The target is a 4Fe-4S Wbl-type domain-containing protein from Bifidobacterium. The binder, a 64-residue minibinder with one helix and four strands, starts out with its sheet against a site made up mainly of the target's N-terminal helices and the strands and loops that follow them.

Target sequence: MTAQAPCAKIARRDPDLADRMWATITVGDREVVDAEKRALGRRVCATCPLRTTCIADSLVGGWKDRNLIGGLDYRRRTVLSKLVCRDLGITARQLHDVPAQRVSDWLERHPVWADRIRLADSSDWRQRKRLQRRKRERLSVAPSFTDATSVPPAIQGVLF

Starting binder sequence: SIEELKRELERIAEELKRRGLIEGYRVYRKGDIIVVVLFYPYSYIVFKIRNGRVFYAYYIPHAR

Predicted structure:
Amino acid sequence: MTAQAPCAKIARRDPDLADRMWATITVGDREVVDAEKRALGRRVCATCPLRTTCIADSLVGGWKDRNLIGGLDYRRRTVLSKLVCRDLGITARQLHDVPAQRVSDWLERHPVWADRIRLADSSDWRQRKRLQRRKRERLSVAPSFTDATSVPPAIQGVLF
Amino acid sequence: SIEELKRELERIAEELKRRGLIEGYRVYRKGDIIVVVLFYPYSYIVFKIRNGRVFYAYYIPHAR
Repeated sequence: MTAQAPCAKIARRDPDLADRMWATITVGDREVVDAEKRALGRRVCATCPLRTTCIADSLVGGWKDRNLIGGLDYRRRTVLSKLVCRDLGITARQLHDVPAQRVSDWLERHPVWADRIRLADSSDWRQRKRLQRRKRERLSVAPSFTDATSVPPAIQGVLF
Repeated sequence: SIEELKRELERIAEELKRRGLIEGYRVYRKGDIIVVVLFYPYSYIVFKIRNGRVFYAYYIPHAR
């Protein structure tokens, strides 16, 4: 028997709820985060047997979208990518050339990565969030994931 | 019309399912947008469409 992806089960039954738990909802011309439902998404991912695989794919792929992947938003994935790169002795650009399995294996062998993200994030997270919010307010920019060319390579082969 | 586009997307998704290219799908309307969800064995992709164009898309990897 194979492990099941609980987020896919929710998406099949209630795709609007899955949108809120792991991605965004459309309000007017904007995609916005539902913070309350995102907390549920994080709890689901925390117990998912595919968690490290999902995280590894996102790090190697370098996606900048606002989605939770493996329970991690983009900011946390950025922090984790830096830890992985430091430990492997490579640059962020070189990470794109690393097989996703290599990163997944690293996550399995270094379970402290969750504590390292939490520790690095706790005191600095509030400061970075405050500064990031000020930048967005000054720039008045739209959310970043709106370009069709941002579709992952594995999906580009799906025909309509 | 948006309902005509929705029906066309449903036909396309049903054809993809019949050919075994996807395991299932959901196509539904929320106001002036259409949401298309395509399910693969271990993942799914979401497209959001307004005015006949995809304006947002994302992929949830659940590799096995």

On the helical side of the site, the target presents Ala8, Ala11, Arg12 and Pro15. On the other side, its Thr24 and Thr26 lie among the acidic Asp19, Asp29 and Glu31. Each mutant is made from the current lead, the best design up to that point, and compared with it. All structures and effects described here are model predictions, and none has been checked by experiment.

## Mutant 1: Glu8→Arg

Glu8→Arg, in the binder's helix, leaves predicted affinity about the same. Neither side chain makes a lasting contact with the target, so the charge reversal probably has little to act on. The starting design remains the current lead.

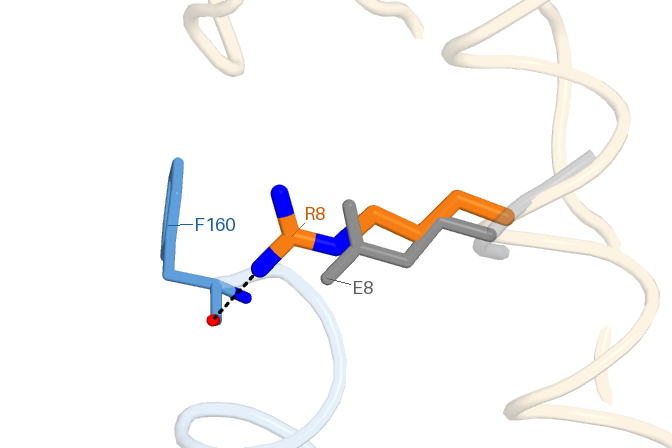
Binder Glu8→Arg with target Phe160, showing the old side chain in gray, the new one in orange and the target in blue. In every panel, a dashed line is a polar contact in that particular model; the text counts only contacts that most of the models share.

## Mutant 2: Arg26→Glu

Arg26→Glu, in the binder's first strand, is predicted to weaken binding greatly. The arginine hydrogen-bonds to the backbone of target Arg12 and rests against target Pro15, whereas the mutant cannot be placed reliably on the target. Glutamate is shorter, oppositely charged and unable to donate that hydrogen bond, any of which could contribute. Arg26 stays.

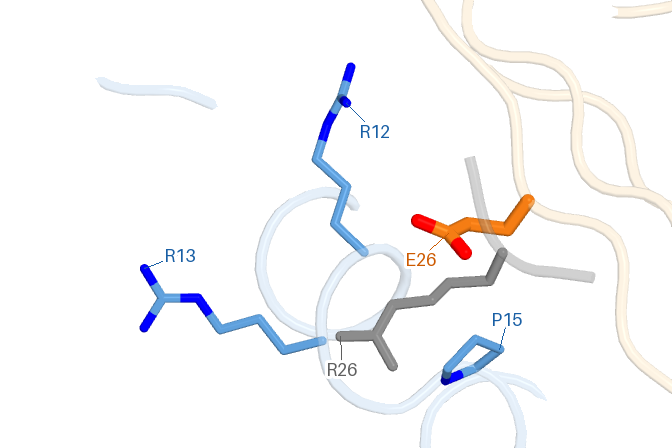
Binder Arg26→Glu with target Arg12, Arg13 and Pro15.

## Mutant 3: Tyr56→Asp

With Tyr56→Asp in its fourth strand, the binder is predicted to bind worse. The tyrosine hydrogen-bonds to target Thr24 and lies against target Glu31. Aspartate forms a salt bridge with target Arg66, and binder Tyr40 picks up target Ile155, but the new carboxylate sits close to that of Glu31. Losing the ring and bringing like charges together probably outweigh the gains, and the mutation is dropped.

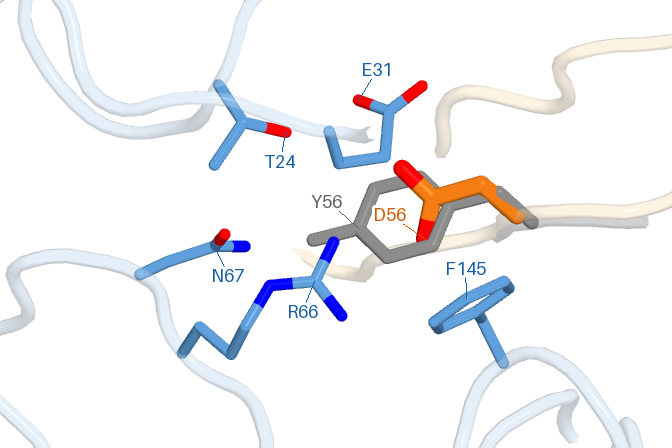
Binder Tyr56→Asp with target Thr24, Glu31 and Arg66.

## Mutant 4: Arg26→Asn

Arg26→Asn lowers predicted affinity. In place of arginine's backbone hydrogen bond and packing, asparagine only grazes target Ala11, Arg12 and Pro15, suggesting that a short, neutral side chain is a poor substitute. Binder Tyr44 gains a contact with target Cys7, but the current lead is unchanged.

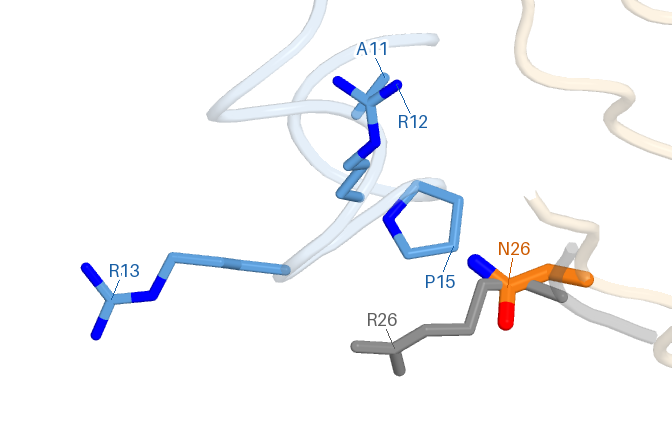
Binder Arg26→Asn with target Ala11, Arg12, Arg13 and Pro15.

## Mutant 5: Phe47→Tyr

Phe47→Tyr, in the binder's third strand, is predicted to strengthen binding. Phenylalanine has no stable partner on the target, while tyrosine hydrogen-bonds to the backbone of target Ser150 and packs against the adjacent Val151 and Pro152. The binder's helix also joins in, with Leu5 meeting target Val158 and Leu159, and Leu9 meeting target Val158.

The added hydroxyl plausibly anchors the target's C-terminal tail so that its hydrophobic residues can settle on the helix. This mutant becomes the current lead.

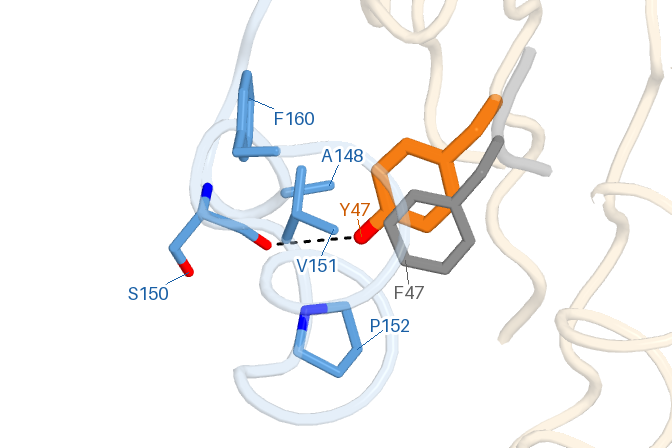
Binder Phe47→Tyr with target Ser150, Val151 and Pro152.

## Mutant 6: Tyr56→Asn

With Tyr56→Asn, predicted affinity falls sharply. Asparagine replaces the ring's packing against target Glu31 with a hydrogen bond to the same residue. Elsewhere, binder Leu5 loses target Val158 and Leu159, and binder Tyr47 loses its hydrogen bond to target Ser150. Since a neutral replacement suffers as well as an acidic one, the missing ring is a likelier common cause than charge. Tyr56 is retained.

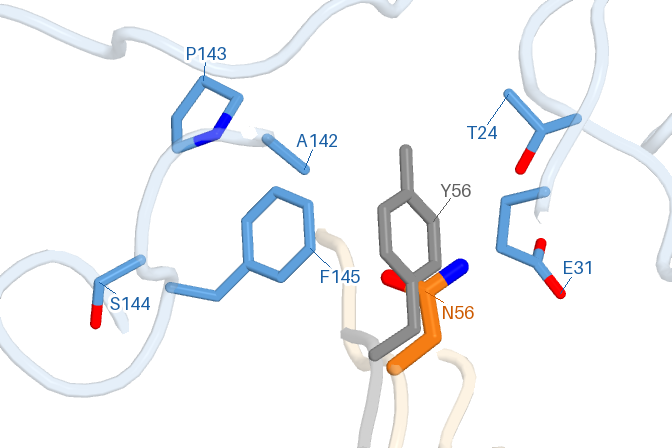
Binder Tyr56→Asn with target Thr24, Glu31, Ser144 and Phe145.

## Mutant 7: Phe55→Val

The Phe55→Val mutant, altered in the fourth strand, is predicted to bind far worse. Phenylalanine covers target Thr26, and with valine no dependable binding arrangement emerges. Valine generally suits a strand, but it is probably too small to cover the same surface. The mutation is discarded.

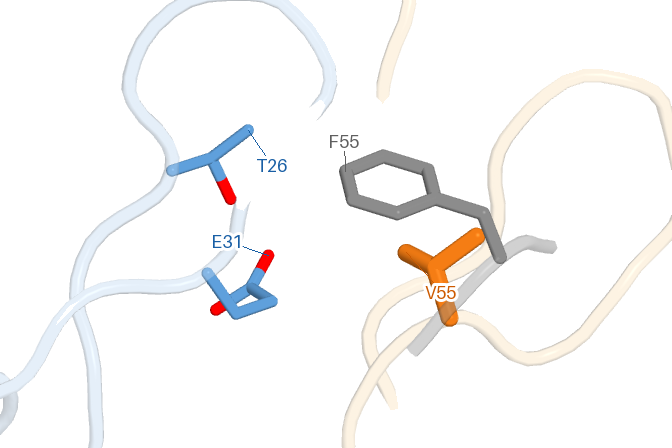
Binder Phe55→Val with target Thr26 and Glu31.

## Mutant 8: Ala63→Val

Ala63→Val, in the binder's C-terminal loop, decreases predicted affinity. Both side chains sit against target Thr53. Binder Tyr56 gains a hydrogen bond to target Asn67, while binder Lys48 loses its packing against target Glu31. These mixed changes do not clearly explain the result, and Ala63 stays.

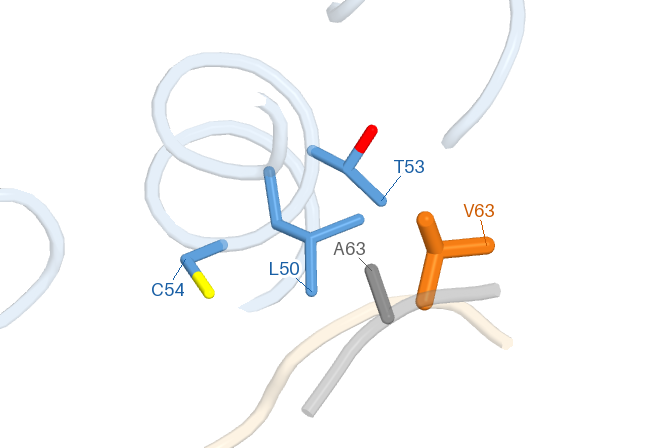
Binder Ala63→Val with target Leu50, Thr53 and Cys54.

## Mutant 9: Arg26→Asn

Arg26→Asn, now made in the lead carrying Tyr47, is again predicted to weaken binding. This time asparagine hydrogen-bonds to the backbone of target Ala11 and Arg12 and keeps the contact that arginine makes with target Pro15. The contacts alone therefore do not account for the loss, which may reflect arginine's length or positive charge. The current lead keeps Arg26.

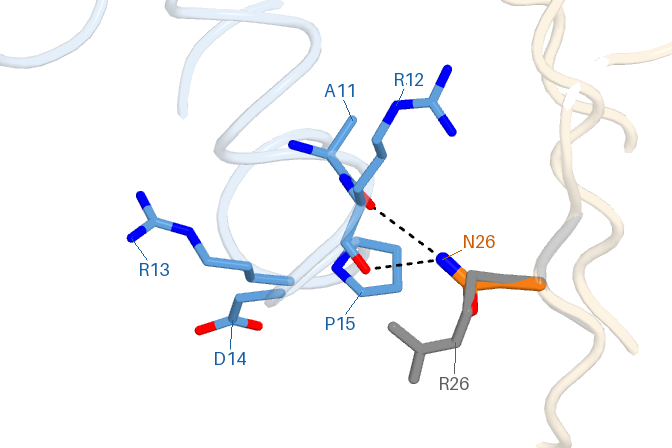
Binder Arg26→Asn with the target stretch from Ala11 to Pro15.

## Mutant 10: Tyr59→Glu

With Tyr59→Glu in the binder's fourth strand, predicted affinity rises. Tyrosine touches target Trp63 and Ala148, and glutamate keeps only Trp63. Binder Ile60 gains target Asn67, while binder Tyr44 and Pro61 lose target Cys7 and Cys54, respectively. Glutamate's methylene groups can lie against a tryptophan ring with the charge left exposed, but the contacts offer no clear reason for the improvement. The mutation joins Tyr47 in the current lead.

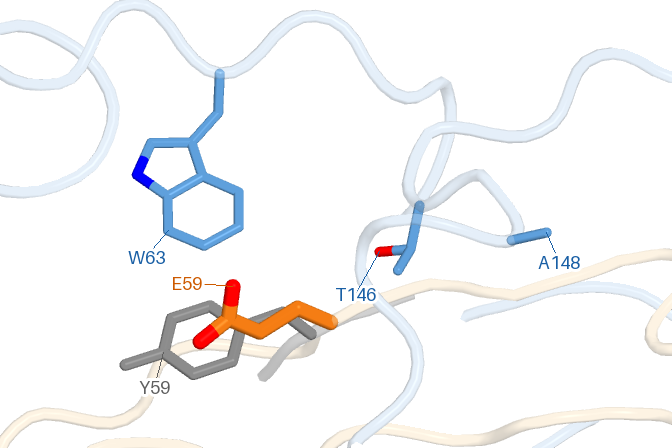
Binder Tyr59→Glu with target Trp63, Thr146 and Ala148.

## Mutant 11: Glu59→Asp

Glu59→Asp is predicted to weaken binding. Where glutamate packs against target Trp63, aspartate only brushes that residue and target Ala148 and Thr149, although binder Tyr47 adds packing against target Ser150. The charge is the same and the side chain is one methylene shorter, so reach appears to matter here. Glu59 is kept.

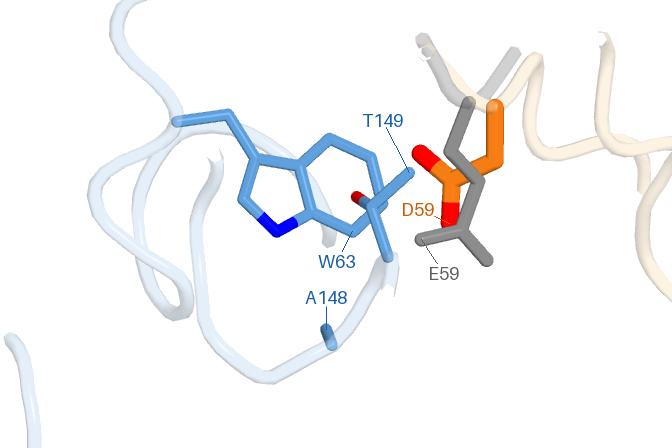
Binder Glu59→Asp with target Trp63, Ala148 and Thr149.

## Mutant 12: Phe39→Tyr, Tyr44→Arg and Tyr56→Met

Together, Phe39→Tyr, Tyr44→Arg and Tyr56→Met cause a large decrease in predicted affinity. In the current lead, Phe39 in the second strand lies against target Ala11 and Arg12, Tyr44 in the third against target Ala8 and Ala11, and Tyr56 against target Glu31 and Ser144. The mutant yields no trustworthy model of the complex. More polar groups may suit the target's alanine patch poorly, but no single mutation can be blamed, and all three are dropped.

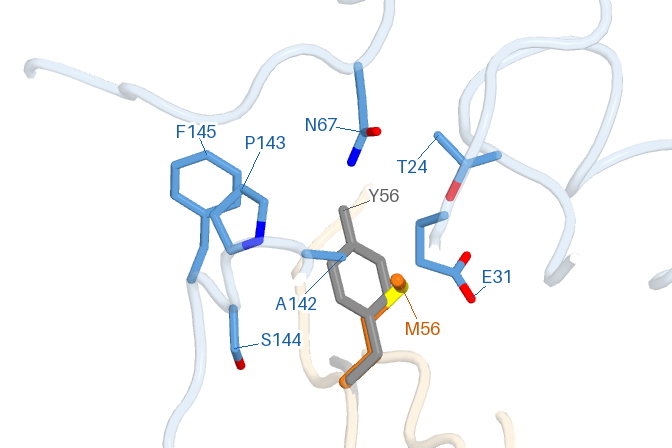
Binder Tyr56→Met, overlaid on the current lead's pose, with target Thr24, Glu31 and Ser144.

## Mutant 13: Asn51→Val

Asn51→Val, in the loop between the binder's third and fourth strands, lowers predicted affinity. Neither residue makes much contact: asparagine skims target Phe160 and valine skims target Leu159. However, the backbone hydrogen bond of binder Gly52 shifts from target Phe160 to Leu159, binder Val54 gains target Leu159, and binder Leu38 loses target Ile155. Asparagine adopts turn geometries that valine disfavors, so the mutation may reshape the loop and displace the target's tail. It is not carried forward.

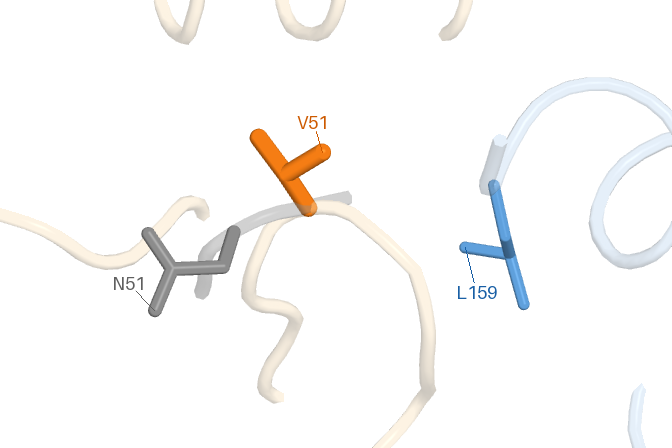
Binder Asn51→Val with target Leu159.

## Mutant 14: Tyr58→Ile

With Tyr58→Ile in its fourth strand, the binder is predicted to bind much worse. Tyrosine hydrogen-bonds to target Asp19 and packs against target Ala23 and Asn67, while the mutant's position on the target is uncertain. Isoleucine has neither the hydroxyl nor the flat ring, and either loss could matter. Tyr58 stays.

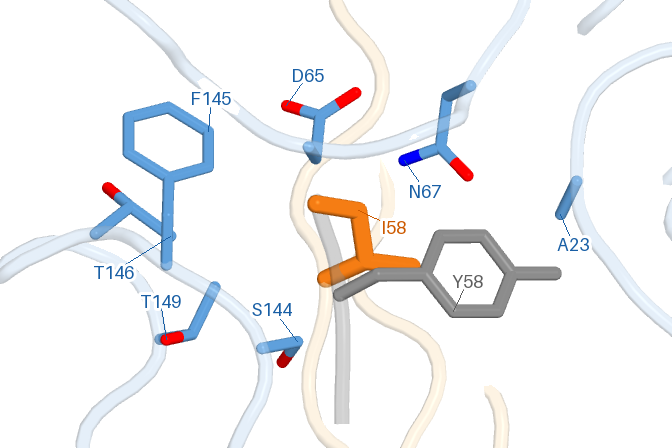
Binder Tyr58→Ile with target Ala23, Asp65 and Asn67.

## Mutant 15: Leu9→Val, Tyr47→Gly and Arg53→Val

The combination of Leu9→Val, Tyr47→Gly and Arg53→Val is predicted to weaken binding. All three original residues hold the target's tail: Leu9 meets target Ile155 and Val158, Tyr47 meets target Val151 and Pro152, and Arg53, in the fourth strand, meets target Phe160. In the mutant, Val9 and Gly47 scarcely reach the tail, and Val53 has no lasting contact. Binder Leu5, Ile12 and Leu38 lose tail contacts too.

Smaller side chains seem to leave the tail less surface to rest on, though their separate effects are unknown. None is kept.

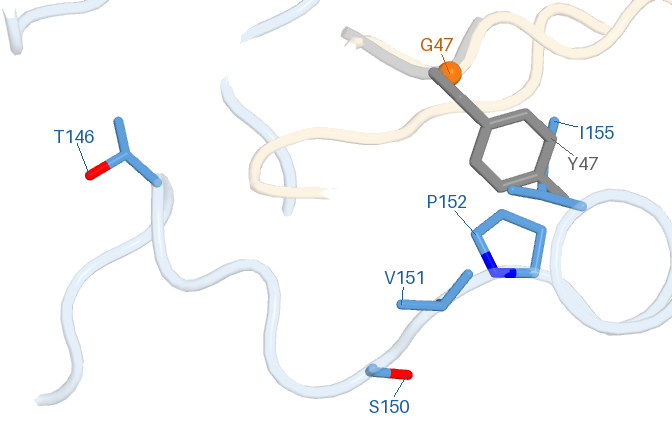
Binder Tyr47→Gly with target Ser150, Val151, Pro152 and Ile155.

## Mutant 16: Arg26→Gln

With Arg26→Gln, predicted affinity decreases. In the current lead, arginine hydrogen-bonds to the backbone of both Arg12 and Arg13 of the target. Glutamate holds on to target Arg12 and Pro15 but loses Arg13. Binder Leu5 also loses target Val158, and the hydrogen bonds from binder Lys48 to target Thr26 and from binder Gly52 to target Phe160 disappear.

Arg26 stays. Its advantage over glutamate, asparagine and glutamine suggests that a long, positively charged donor suits the backbone carbonyls at the end of this target helix.

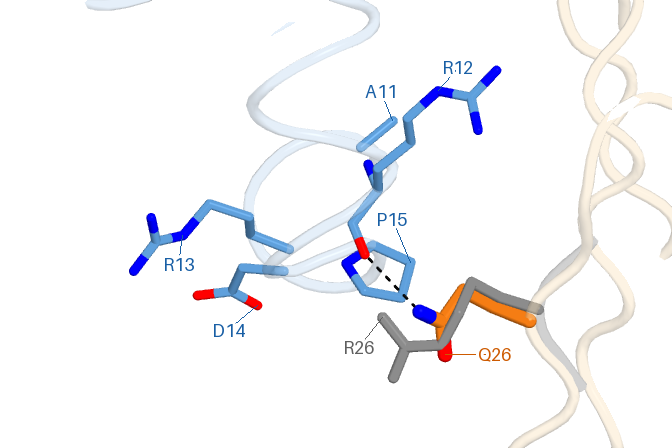
Binder Arg26→Gln with target Arg12, Arg13 and Pro15.

## Mutant 17: Ile33→Leu, Tyr56→His and His62→Phe

Together, Ile33→Leu, Tyr56→His and His62→Phe increase predicted affinity. Leu33, in the binder's second strand, packs against target Thr26 as isoleucine does. His56 keeps tyrosine's contact with target Glu31 but not with Ser144. Phe62, in the binder's C-terminal loop, keeps target Ala5 and Ala8 but loses Cys7. Binder Phe55 gains contacts with target Asp29 and Glu31.

Histidine preserves a ring at position 56, and phenylalanine may better match the nonpolar alanines, but the gain can only be assigned to the set. All three enter the current lead.

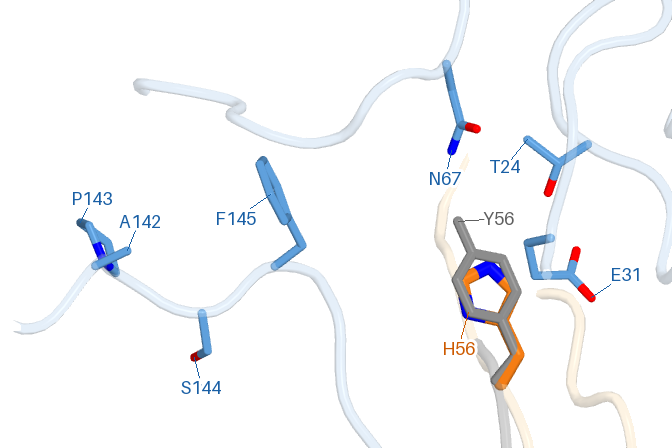
Binder Tyr56→His with target Thr24, Glu31 and Ser144.

## The final design

The best design overall is mutant 17, which carries Ile33→Leu, Phe47→Tyr, Tyr56→His, Tyr59→Glu and His62→Phe. It is predicted to bind far better than the starting design, and its interface is modelled with confidence.

Final binder sequence: SIEELKRELERIAEELKRRGLIEGYRVYRKGDLIVVVLFYPYSYIVYKIRNGRVFHAYEIPFAR

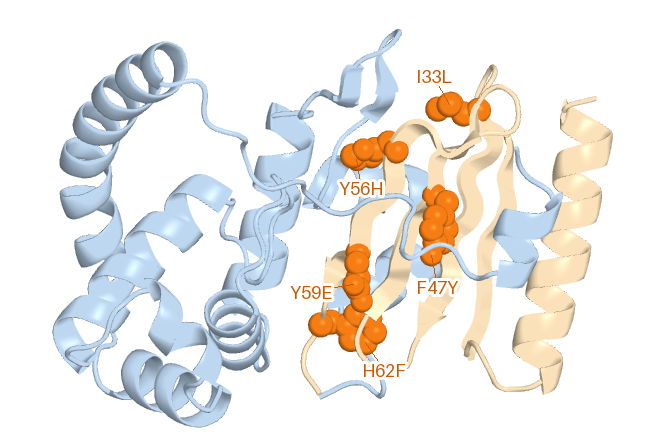
The whole final complex, with the target in pale blue, the binder in pale orange and the side chains that differ from the start as orange spheres.

## What this target wants from a binder

At the target's N-terminal helices, the predictions favor arginine at binder position 26, bonded to the backbone of target Arg12 and Arg13, and tyrosine at 58, bonded to target Asp19. Aromatic residues at binder positions 39, 44 and 62 cover the target's alanine patch, although none is varied alone.

Around target Thr26 and Glu31, they favor rings: phenylalanine at binder position 55 and tyrosine or histidine at 56. Binder Lys30, Lys48 and Arg50 form salt bridges with the target's acidic residues, and binder Glu23 pairs with target Arg12, but no mutant tests these positions.

For the target's C-terminal tail, they favor tyrosine at binder position 47, bonded to the backbone of target Ser150. It is accompanied by a hydrophobic surface from binder Leu5, Leu9, Ile12 and Leu38, and by the binder's Asn51–Gly52 loop. Against target Trp63, glutamate at binder position 59 is preferred to both tyrosine and aspartate.

The predictions argue against shortening these contact residues, replacing interface rings with small polar or branched side chains, placing an acid beside target Glu31, and putting valine at binder loop positions 51 or 63.